The target was the N-terminal Rossmann domain of ketol-acid reductoisomerase (NADP(+)), or KARI, from Mycobacterium tuberculosis.

Target sequence: LEMFYDDDADLSIIQGRKVGVIGYGSQGHAHSLSLRDSGVQVRVGLKQGSRSRPKVEEQGLDVDTPAEVAKWADVVMVLAPDTAQAEIFAGDIEPNLKPGDALFFGHGLNVHFGLIKPPADVAVAMVAPKGPGHLVRRQFVDGKGVPCLVAVEQDPRGDGLALALSYAKAIGGTRAGVIKT

Starting nanobody, numbered sequentially rather than by an antibody scheme: QVQLQESGGGLVQPGGSLRLSCAASGFNARYESMSWVRQAPGEGREWVSYINSEDGYIYYADSVKGRFTIARDNVKNTLYLLMDSLKSDDTAVYYCAREVDDDDDDDDDDDGLVWGQGTQVTVSS

Folding the sequences together gives this model.
């Protein structure tokens, strides 16, 4: 297994991309807040009427529908529940993906790929912290991190690993160690 | 109804051992990532340990590494925290916690966690 730390990742890569985080639960809030604190352009995708929208706005983060966020973003991180991901992908994300976009997930890729078939011209990767989202956020704020797993499933441009590591750095994962699987 | 019930706390001398239990009901704990979290008087919450449901990865806080062990009994639907070499700094209420789904669209009112009522651990000479 390959292990990566802060010196192995270039934060400027993800800082140069527009990141849409779909969902604002335990993982979604942690990713969104830590990405923003790392200087990344972030918008949160939540349906109209979501009870989480005031929580996002209280933190000063931009919120819009999943479809609008997917249209805006260069990197879409899908952190909605596993049971809802296929529907959100098909209805809101897939129609708005552009060549060169990246689609990220926070859970095991095998389950998601059985239900989600991304376009071939989009990078696909998993960035999965090995801890609850509240721990991920707290460790980041304290200058520490939670180890992450990274997997690159689809990489049409050859830069998928560098992008995923940059993302992991932005949420503190490379402080504790990132394992490529 | 989803419930977590902690037990096994008590008064113990420094260097002593305790085993905390967290009985889960209303859900199958083997499919959920579970945590032990403690709170000392006047302090914030500290994640003591965590076990990931998908691959069994285990996290320990630096303050407890080598002394505490998280374990799960899937038959009894129970999470354990085995605590050895206890110190006065370990005095706290210990909570078992489960992360609710990463879904945050409709119903995540709070911090997305289900907690038990806690069990007091006091380490004192």
């Amino acid at each position: 297994l390959e292990m990566f730390y802060d010196d192995d990742a270039d934060l400027s890569i993800i800082q140069g991309r527009k990141v849409g985080v779909i969902g604002y639960g335990s993982q979604g809030h942690a990713h969104s807040l830590s990405l923003r604190d790392s200087g990344v352009q972030v918008r949160v995708g939540l349906k109209q009427g979501s009870r989480s929208r005031p929580k996002v706005e209280e933190q000063g983060l931009d919120v819009d529908t999943p479809a609008e966020v997917a249209k805006w973003a260069d990197v879409v991180m899908v952190l909605a529940p596993d049971t809802a991901q296929a529907e959100i992908f098909a209805g809101d994300i897939e129609p708005n993906l552009k060549p060169g976009d990246a689609l990220f997930f926070g859970h095991g890729l095998n389950v998601h790929f059985g239900l989600i078939k991304p376009p071939a011209d989009v990078a696909v990767a998993m960035v999965a912290p090995k801890g609850p989202g509240h721990l991920v956020r707290r460790q980041f704020v304290d200058g520490k991190g939670v180890p992450c797993l990274v997997a690159v499933e689809q990489d049409p441009r050859g830069d998928g690993l560098a992008l995923a590591l940059s993302y992991a750095k932005a949420i503190g994962g490379t402080r504790a160690g990132v394992i490529k699987t | 109804q989803v419930q977590l019930q902690e037990s096994g706390g008590g008064l113990v001398q420094p260097g002593g051992s305790l085993r905390l239990s967290c009985a889960a009901s209303g859900f199958n704990a083997r499919y959920e990532s579970m945590s032990w979290v403690r709170q000392a008087p006047g302090e914030g919450r500290e994640w003591v340990s965590y076990i990931n449901s998908e691959d069994g990865y285990i996290y320990y806080a630096d303050s407890v590494k080598g002394r505490f062990t998280i374990a799960r009994d899937n038959v009894k639907n129970t999470l354990y925290l085995l605590m050895d070499s206890l110190k006065s700094d370990d005095t706290a209420v210990y909570y078992c916690a489960r992360e609710v789904d990463d879904d945050d669209d409709d119903d995540d009112d709070d911090d997305g966690l289900v907690w038990g009522q806690g069990t007091q651990v006091t380490v004192s000479s």

All structures and binding effects described here were computed, and none were measured.

## Mutant 1

Glu54Tyr/Asp107Gln/Leu113Tyr was expected to help binding and became the parent sequence. In CDR3, Leu113 had simply rested against target His134. Tyr113 kept that contact, extended to target Ser26 and Pro132, and hydrogen-bonded to Ser26, His134 and the backbone of Gly133 and His134. In CDR2, Glu54 had only grazed the target, whereas Tyr54 lay against its hydrophobic Leu149. Position 107 stayed marginal. The tyrosines plausibly filled out the interface, although no mutation was tested alone.

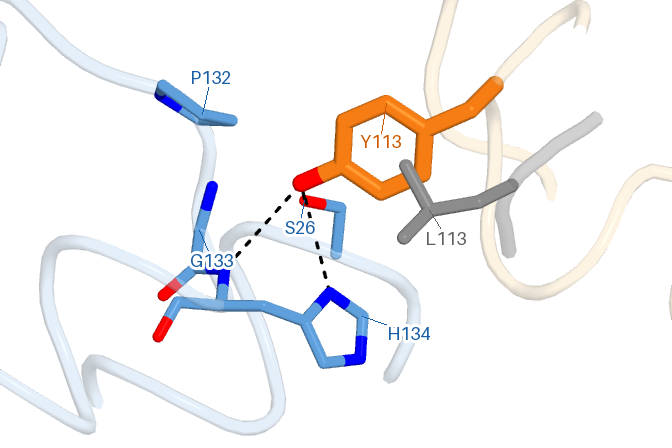
Leu113Tyr, with the old side chain in gray, the new one in orange, and target Ser26, Pro132, Gly133 and His134 in blue. These views use one predicted model apiece and draw its polar contacts as dashes; only those that persist from model to model count as bonds in the text.

## Mutant 2

Tyr113Ser was expected to make no real difference, so Tyr113 stayed. Serine kept none of the tyrosine's contacts, and binder Glu99 lost its hydrogen bonds to target Ser26 and Gln27. However, the nanobody shifted, and its Tyr54 and Tyr59 formed hydrogen bonds to target His107 and Gln139, which may have compensated.

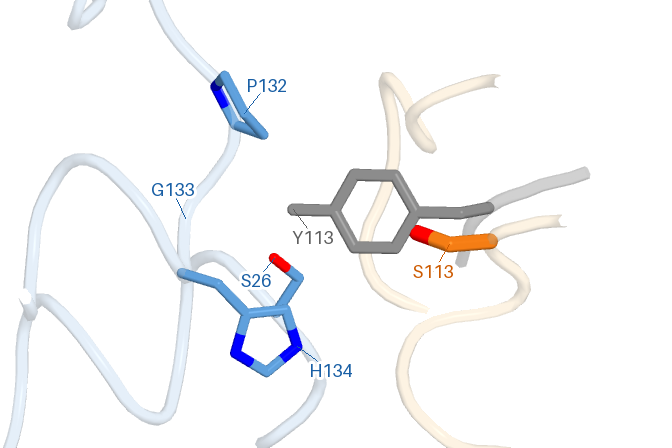
Tyr113Ser beside target Ser26, Pro132, Gly133 and His134.

## Mutant 3

For Glu32Asp/Ser53Ala/Asp111Phe, the expected effect was neutral, and the parent sequence was kept. Positions 32 and 53 had no stable contact before or after. Phe111 gave up the aspartate's salt bridge to target Lys55 and lay against target His29 and His134, while binder Tyr113 lost part of its hold. One set of interactions seemed to have been traded for another.

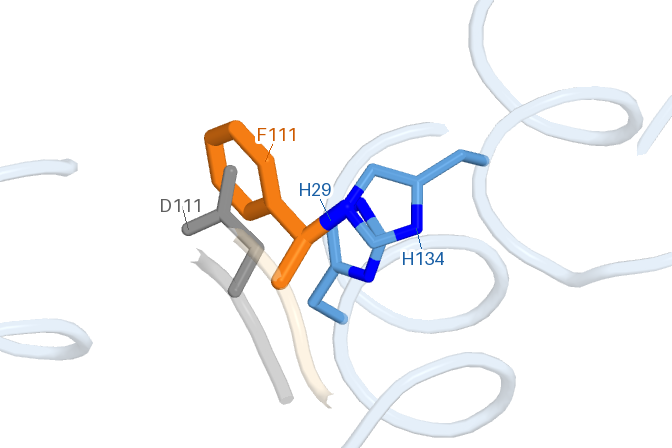
Asp111Phe with target His29 and His134, the old binder overlaid on the new pose.

## Mutant 4

Ser35Lys/Asn52Arg/Asp105Trp was expected to hurt badly and was dropped. The nanobody could not be placed reliably, so only the old contacts offered clues. Ser35 and Asn52 had sat just within reach of target Pro132 and Lys130, where long, positive side chains could have caused crowding or repelled the lysine. Asp105 had hydrogen-bonded to target Ser50, an arrangement that a bulky tryptophan might have disrupted.

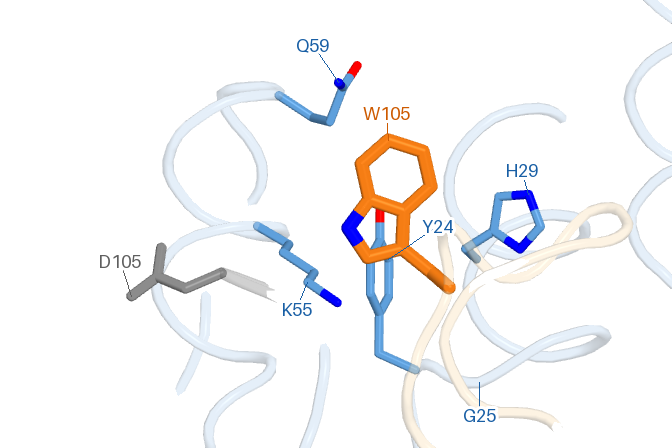
Asp105Trp with target Tyr24, Gly25, His29, Lys55 and Gln59, the old binder overlaid on the new pose.

## Mutant 5

The single mutation Gly112Asp was expected to help, and it was carried forward. The CDR3 glycine had made no lasting contact. In a shifted pose, Asp112 hydrogen-bonded to the backbone of target Ser26 and sat against Ser26 and His134. Carboxylates are good acceptors for backbone amides, which may explain the gain, though replacing a flexible glycine could also have reshaped the loop.

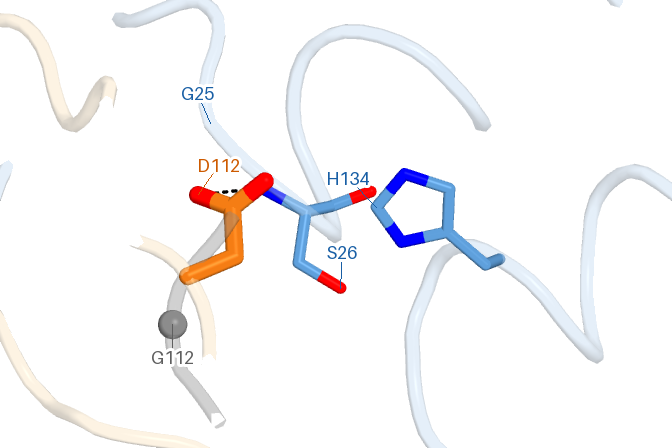
Gly112Asp beside target Gly25, Ser26 and His134.

## Mutant 6

Gln107Thr was expected neither to help nor to hurt and was not adopted. Gln107 had no regular partner, and threonine only brushed target Arg51, suggesting little role for either side chain. As the pose moved, binder Tyr54 exchanged target Leu149 for His107.

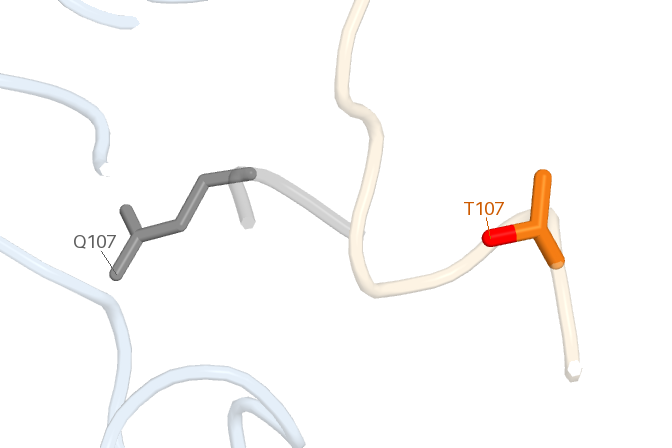
Gln107Thr, the old binder overlaid on the new pose, with no target residue near enough to draw.

## Mutant 7

Ser53Gly/Gln107Asp/Asp112Gly left expected binding unchanged, and the parent sequence stood. Positions 53 and 107 had no stable contact in either form. Returning to Gly112 removed the hydrogen bond to target Ser26, yet the earlier gain was not undone. The shifted pose may have made up for it, with binder Tyr54 reaching target His107 and binder Glu99 leaning on target Gln27.

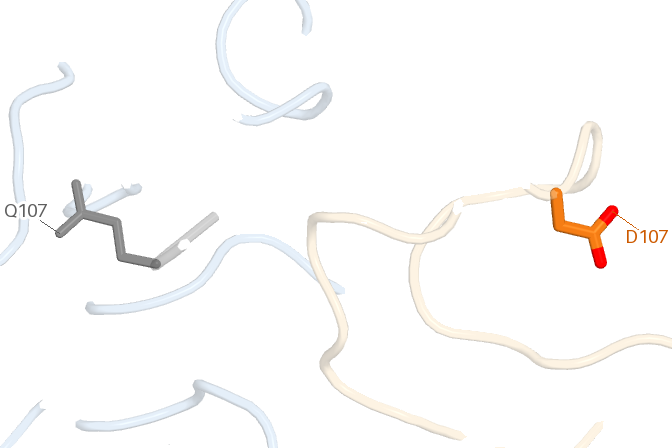
Gln107Asp, the old binder overlaid on the new pose, with no target residue in drawing range.

## Mutant 8

Together, Tyr50Lys/Asp108Tyr/Asp110His were expected to hurt severely, and none was kept. No dependable complex emerged. Asp108 and Asp110 had been peripheral, but Tyr50 in CDR2 had covered target Lys130, Gly131 and Pro132. Replacing that ring with a positive charge beside a target lysine was the likeliest cause, though it was not isolated.

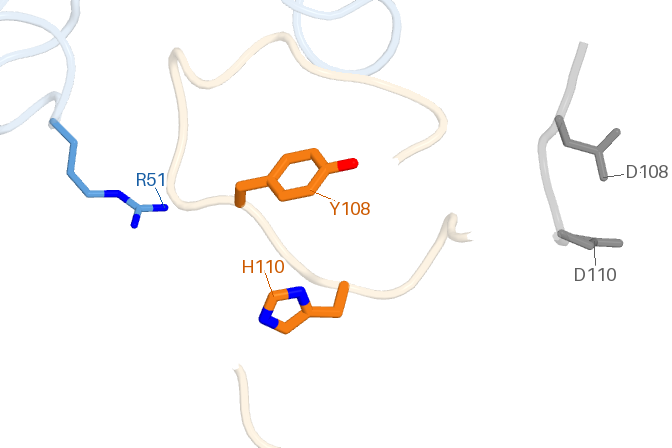
Asp108Tyr/Asp110His with target Arg51, the old binder overlaid on the new pose.

## Mutant 9

No appreciable change was expected from Gln107Met, so glutamine remained. Met107 gained a hydrogen bond to target Lys55, but through its backbone, which requires no particular side chain. Binder Asp103 also settled against target Pro81, at the possible cost of approaching the like-charged target Asp82.

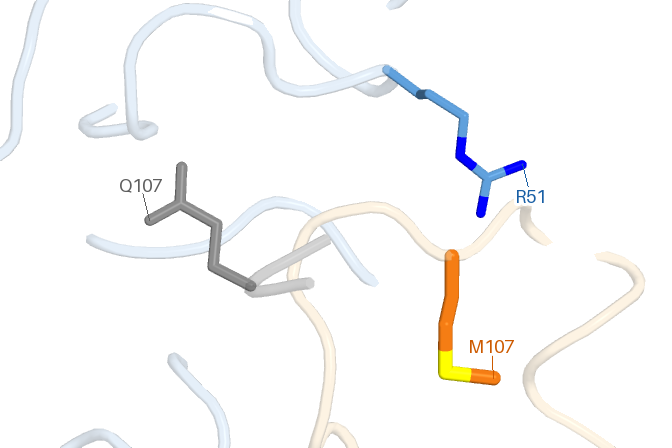
Gln107Met with target Arg51, the old binder overlaid on the new pose.

## Mutant 10

Asp55Gln/Gln107Val/Asp110Glu was expected to hurt greatly and was discarded. Its binding mode was too uncertain to interpret. Of the original residues, only Asp55 in CDR2 had engaged the target, forming a salt bridge with its Lys130. Neutral glutamine cannot replace that charge pairing, making this the leading suspect, although the other mutations could have disturbed CDR3.

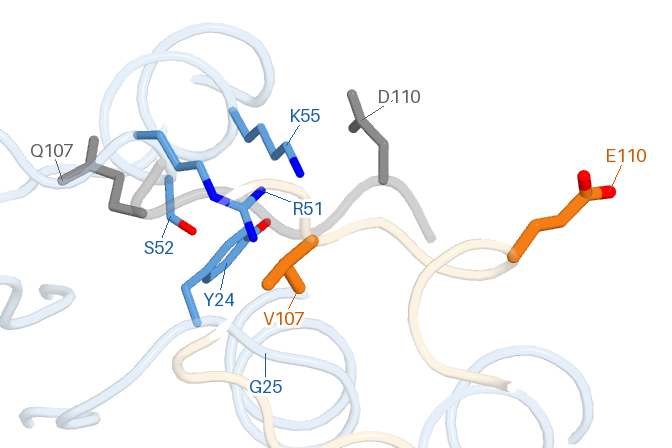
Gln107Val/Asp110Glu with target Tyr24, Gly25, Arg51, Ser52 and Lys55, the old binder overlaid on the new pose.

## Mutant 11

The combination Glu32Asp/Gln107Asp/Tyr113Phe was expected to hurt a great deal, leaving the parent sequence in place. It gave no reliable pose. Glu32 and Gln107 had lacked stable contacts, while Tyr113 had hydrogen-bonded to target Ser26 and His134. Phenylalanine lacks the tyrosine's hydroxyl, but Tyr113Ser had lost those bonds without penalty, so the contacts did not fully explain the result.

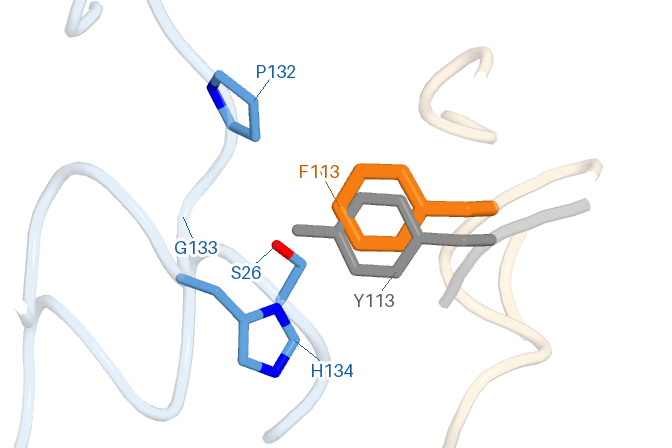
Tyr113Phe beside target Ser26, Pro132, Gly133 and His134.

## Mutant 12

On its own, Asn52Glu was expected to hurt, and it was rejected. Asn52 had only skimmed target Lys130, and glutamate formed a salt bridge with it. But the pose shifted, binder Asp55 lost its own bridge to that lysine, and binder Tyr54 left target Leu149. Glutamate may have been too long to share Lys130, displacing one partner instead of adding another.

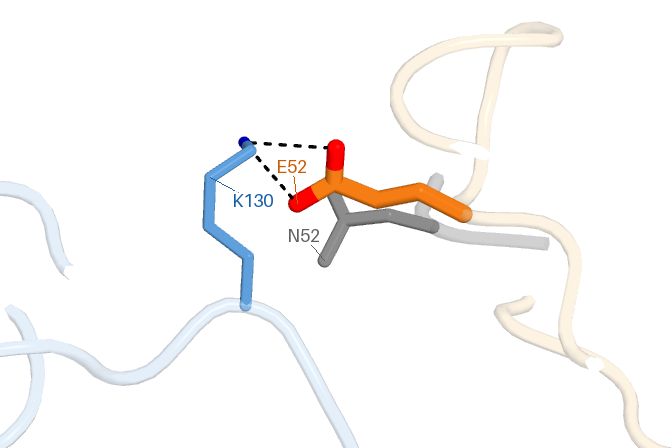
Asn52Glu beside target Lys130.

## Mutant 13

Ala29Leu/Asn52Asp/Tyr57Phe was expected to help greatly and became the parent sequence. Asp52 lay against target Lys130 and formed a salt bridge, this time with the bridge from binder Asp55 intact. Being one carbon shorter than glutamate probably let it fit. Phe57 kept the tyrosine's contacts with target Lys130 and Pro147, and position 29 in CDR1 stayed out of the interface. The contacts pointed to Asp52, but the gain belonged to the set.

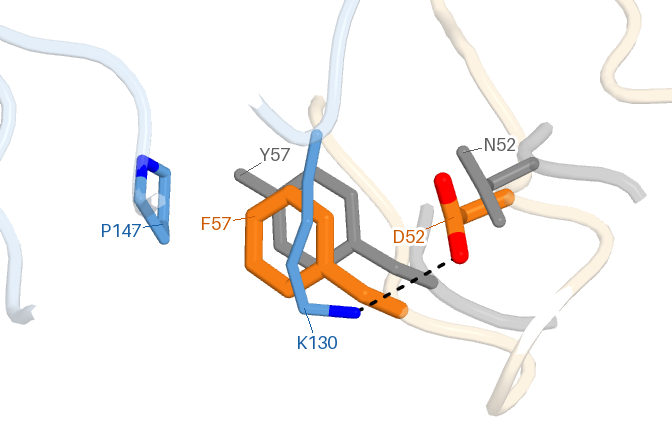
Asn52Asp/Tyr57Phe beside target Lys130 and Pro147.

## Mutant 14

Tested alone, Gln107Asp was expected to hurt and was not retained. In this parent sequence, the Gln107 backbone hydrogen-bonded to target Lys55, whereas that of Asp107 bonded to target Arg51. Binder Tyr50 lost its hydrogen bond to target Gly131, and binder Asp52 and Asp105 lost packing against target Lys130 and Leu46. The cost seemed indirect and may have depended on context, since the same mutation had been part of neutral mutant 7.

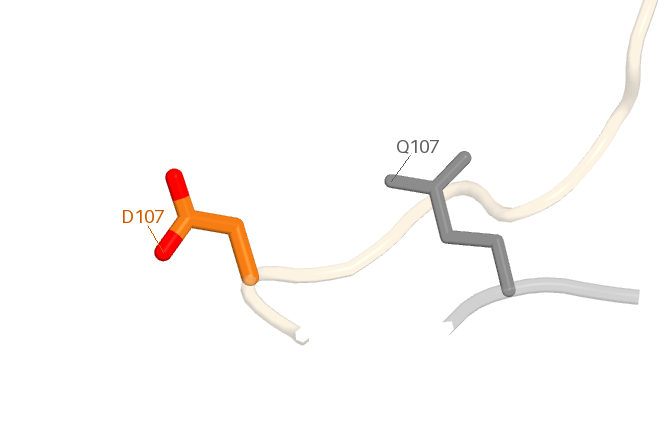
Gln107Asp, the old binder overlaid on the new pose, with no target residue close enough to show.

## Mutant 15

Glu99Thr/Asp103Gln/Asp105Glu was expected to hurt severely and was set aside. Glu99 had tied CDR3 to target Ser26, Gln27 and the Gly133 backbone through hydrogen bonds, while the shorter threonine merely grazed target Pro132. Gln103 gained hydrogen bonds to the backbone of target Leu79 and Ala80, and Glu105 traded bonds to target Ser50 and Ser52 for one to Lys47. The pose moved, and binder Asp62 lost its salt bridge to target Lys144. Losing the Glu99 network plausibly outweighed the new contacts, although its share was not isolated.

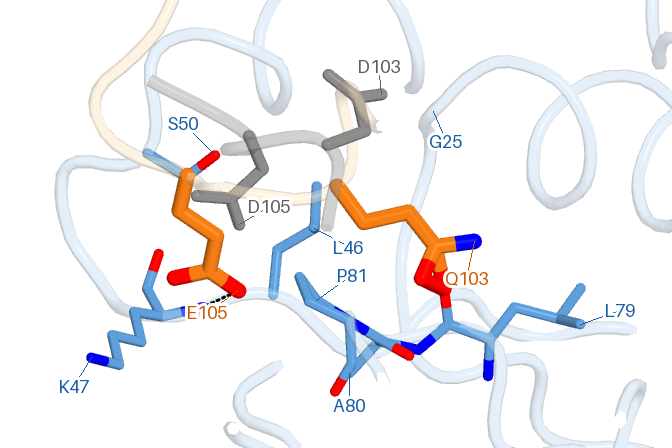
Asp103Gln/Asp105Glu among target Gly25, Leu46, Lys47, Ser50, Leu79, Ala80 and Pro81.

## Final design

Mutant 13 was the best overall. Relative to the start it carried Ala29Leu/Asn52Asp/Glu54Tyr/Tyr57Phe/Asp107Gln/Gly112Asp/Leu113Tyr, which together were expected to help binding greatly, and its interface was modelled with confidence.

Final sequence: QVQLQESGGGLVQPGGSLRLSCAASGFNLRYESMSWVRQAPGEGREWVSYIDSYDGFIYYADSVKGRFTIARDNVKNTLYLLMDSLKSDDTAVYYCAREVDDDDDDQDDDDDYVWGQGTQVTVSS

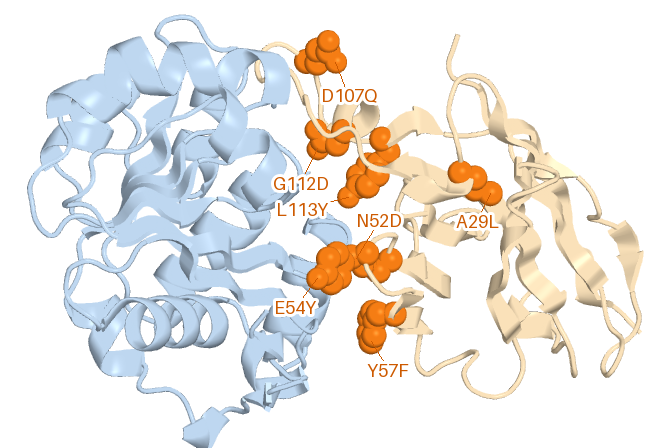
The final complex, with the target in pale blue, the binder in pale orange and side chains that differ from the start as orange spheres.

## What the predictions favored

The predictions favored short acids and aromatic rings around target Lys130: binder Asp52 and Asp55 paired with its charge, while Tyr50 and Phe57 lay alongside. Binder Trp47, Tyr54 and Tyr59 covered nonpolar target residues, including Pro132, Leu135 and Leu149.

Around target Ser26, Gln27, Gly133 and His134, they favored hydrogen-bonding side chains in CDR3, namely Glu99, Asp112 and Tyr113, although the last two could be lost in some shifted poses. Binder position 107 accepted glutamine, threonine or methionine.

The single mutations to avoid were Asn52Glu and, in the final background, Gln107Asp. With less certainty, because they came in combinations, the predictions also argued against placing positive side chains near target Lys130, neutralizing binder Asp55 or shortening binder Glu99.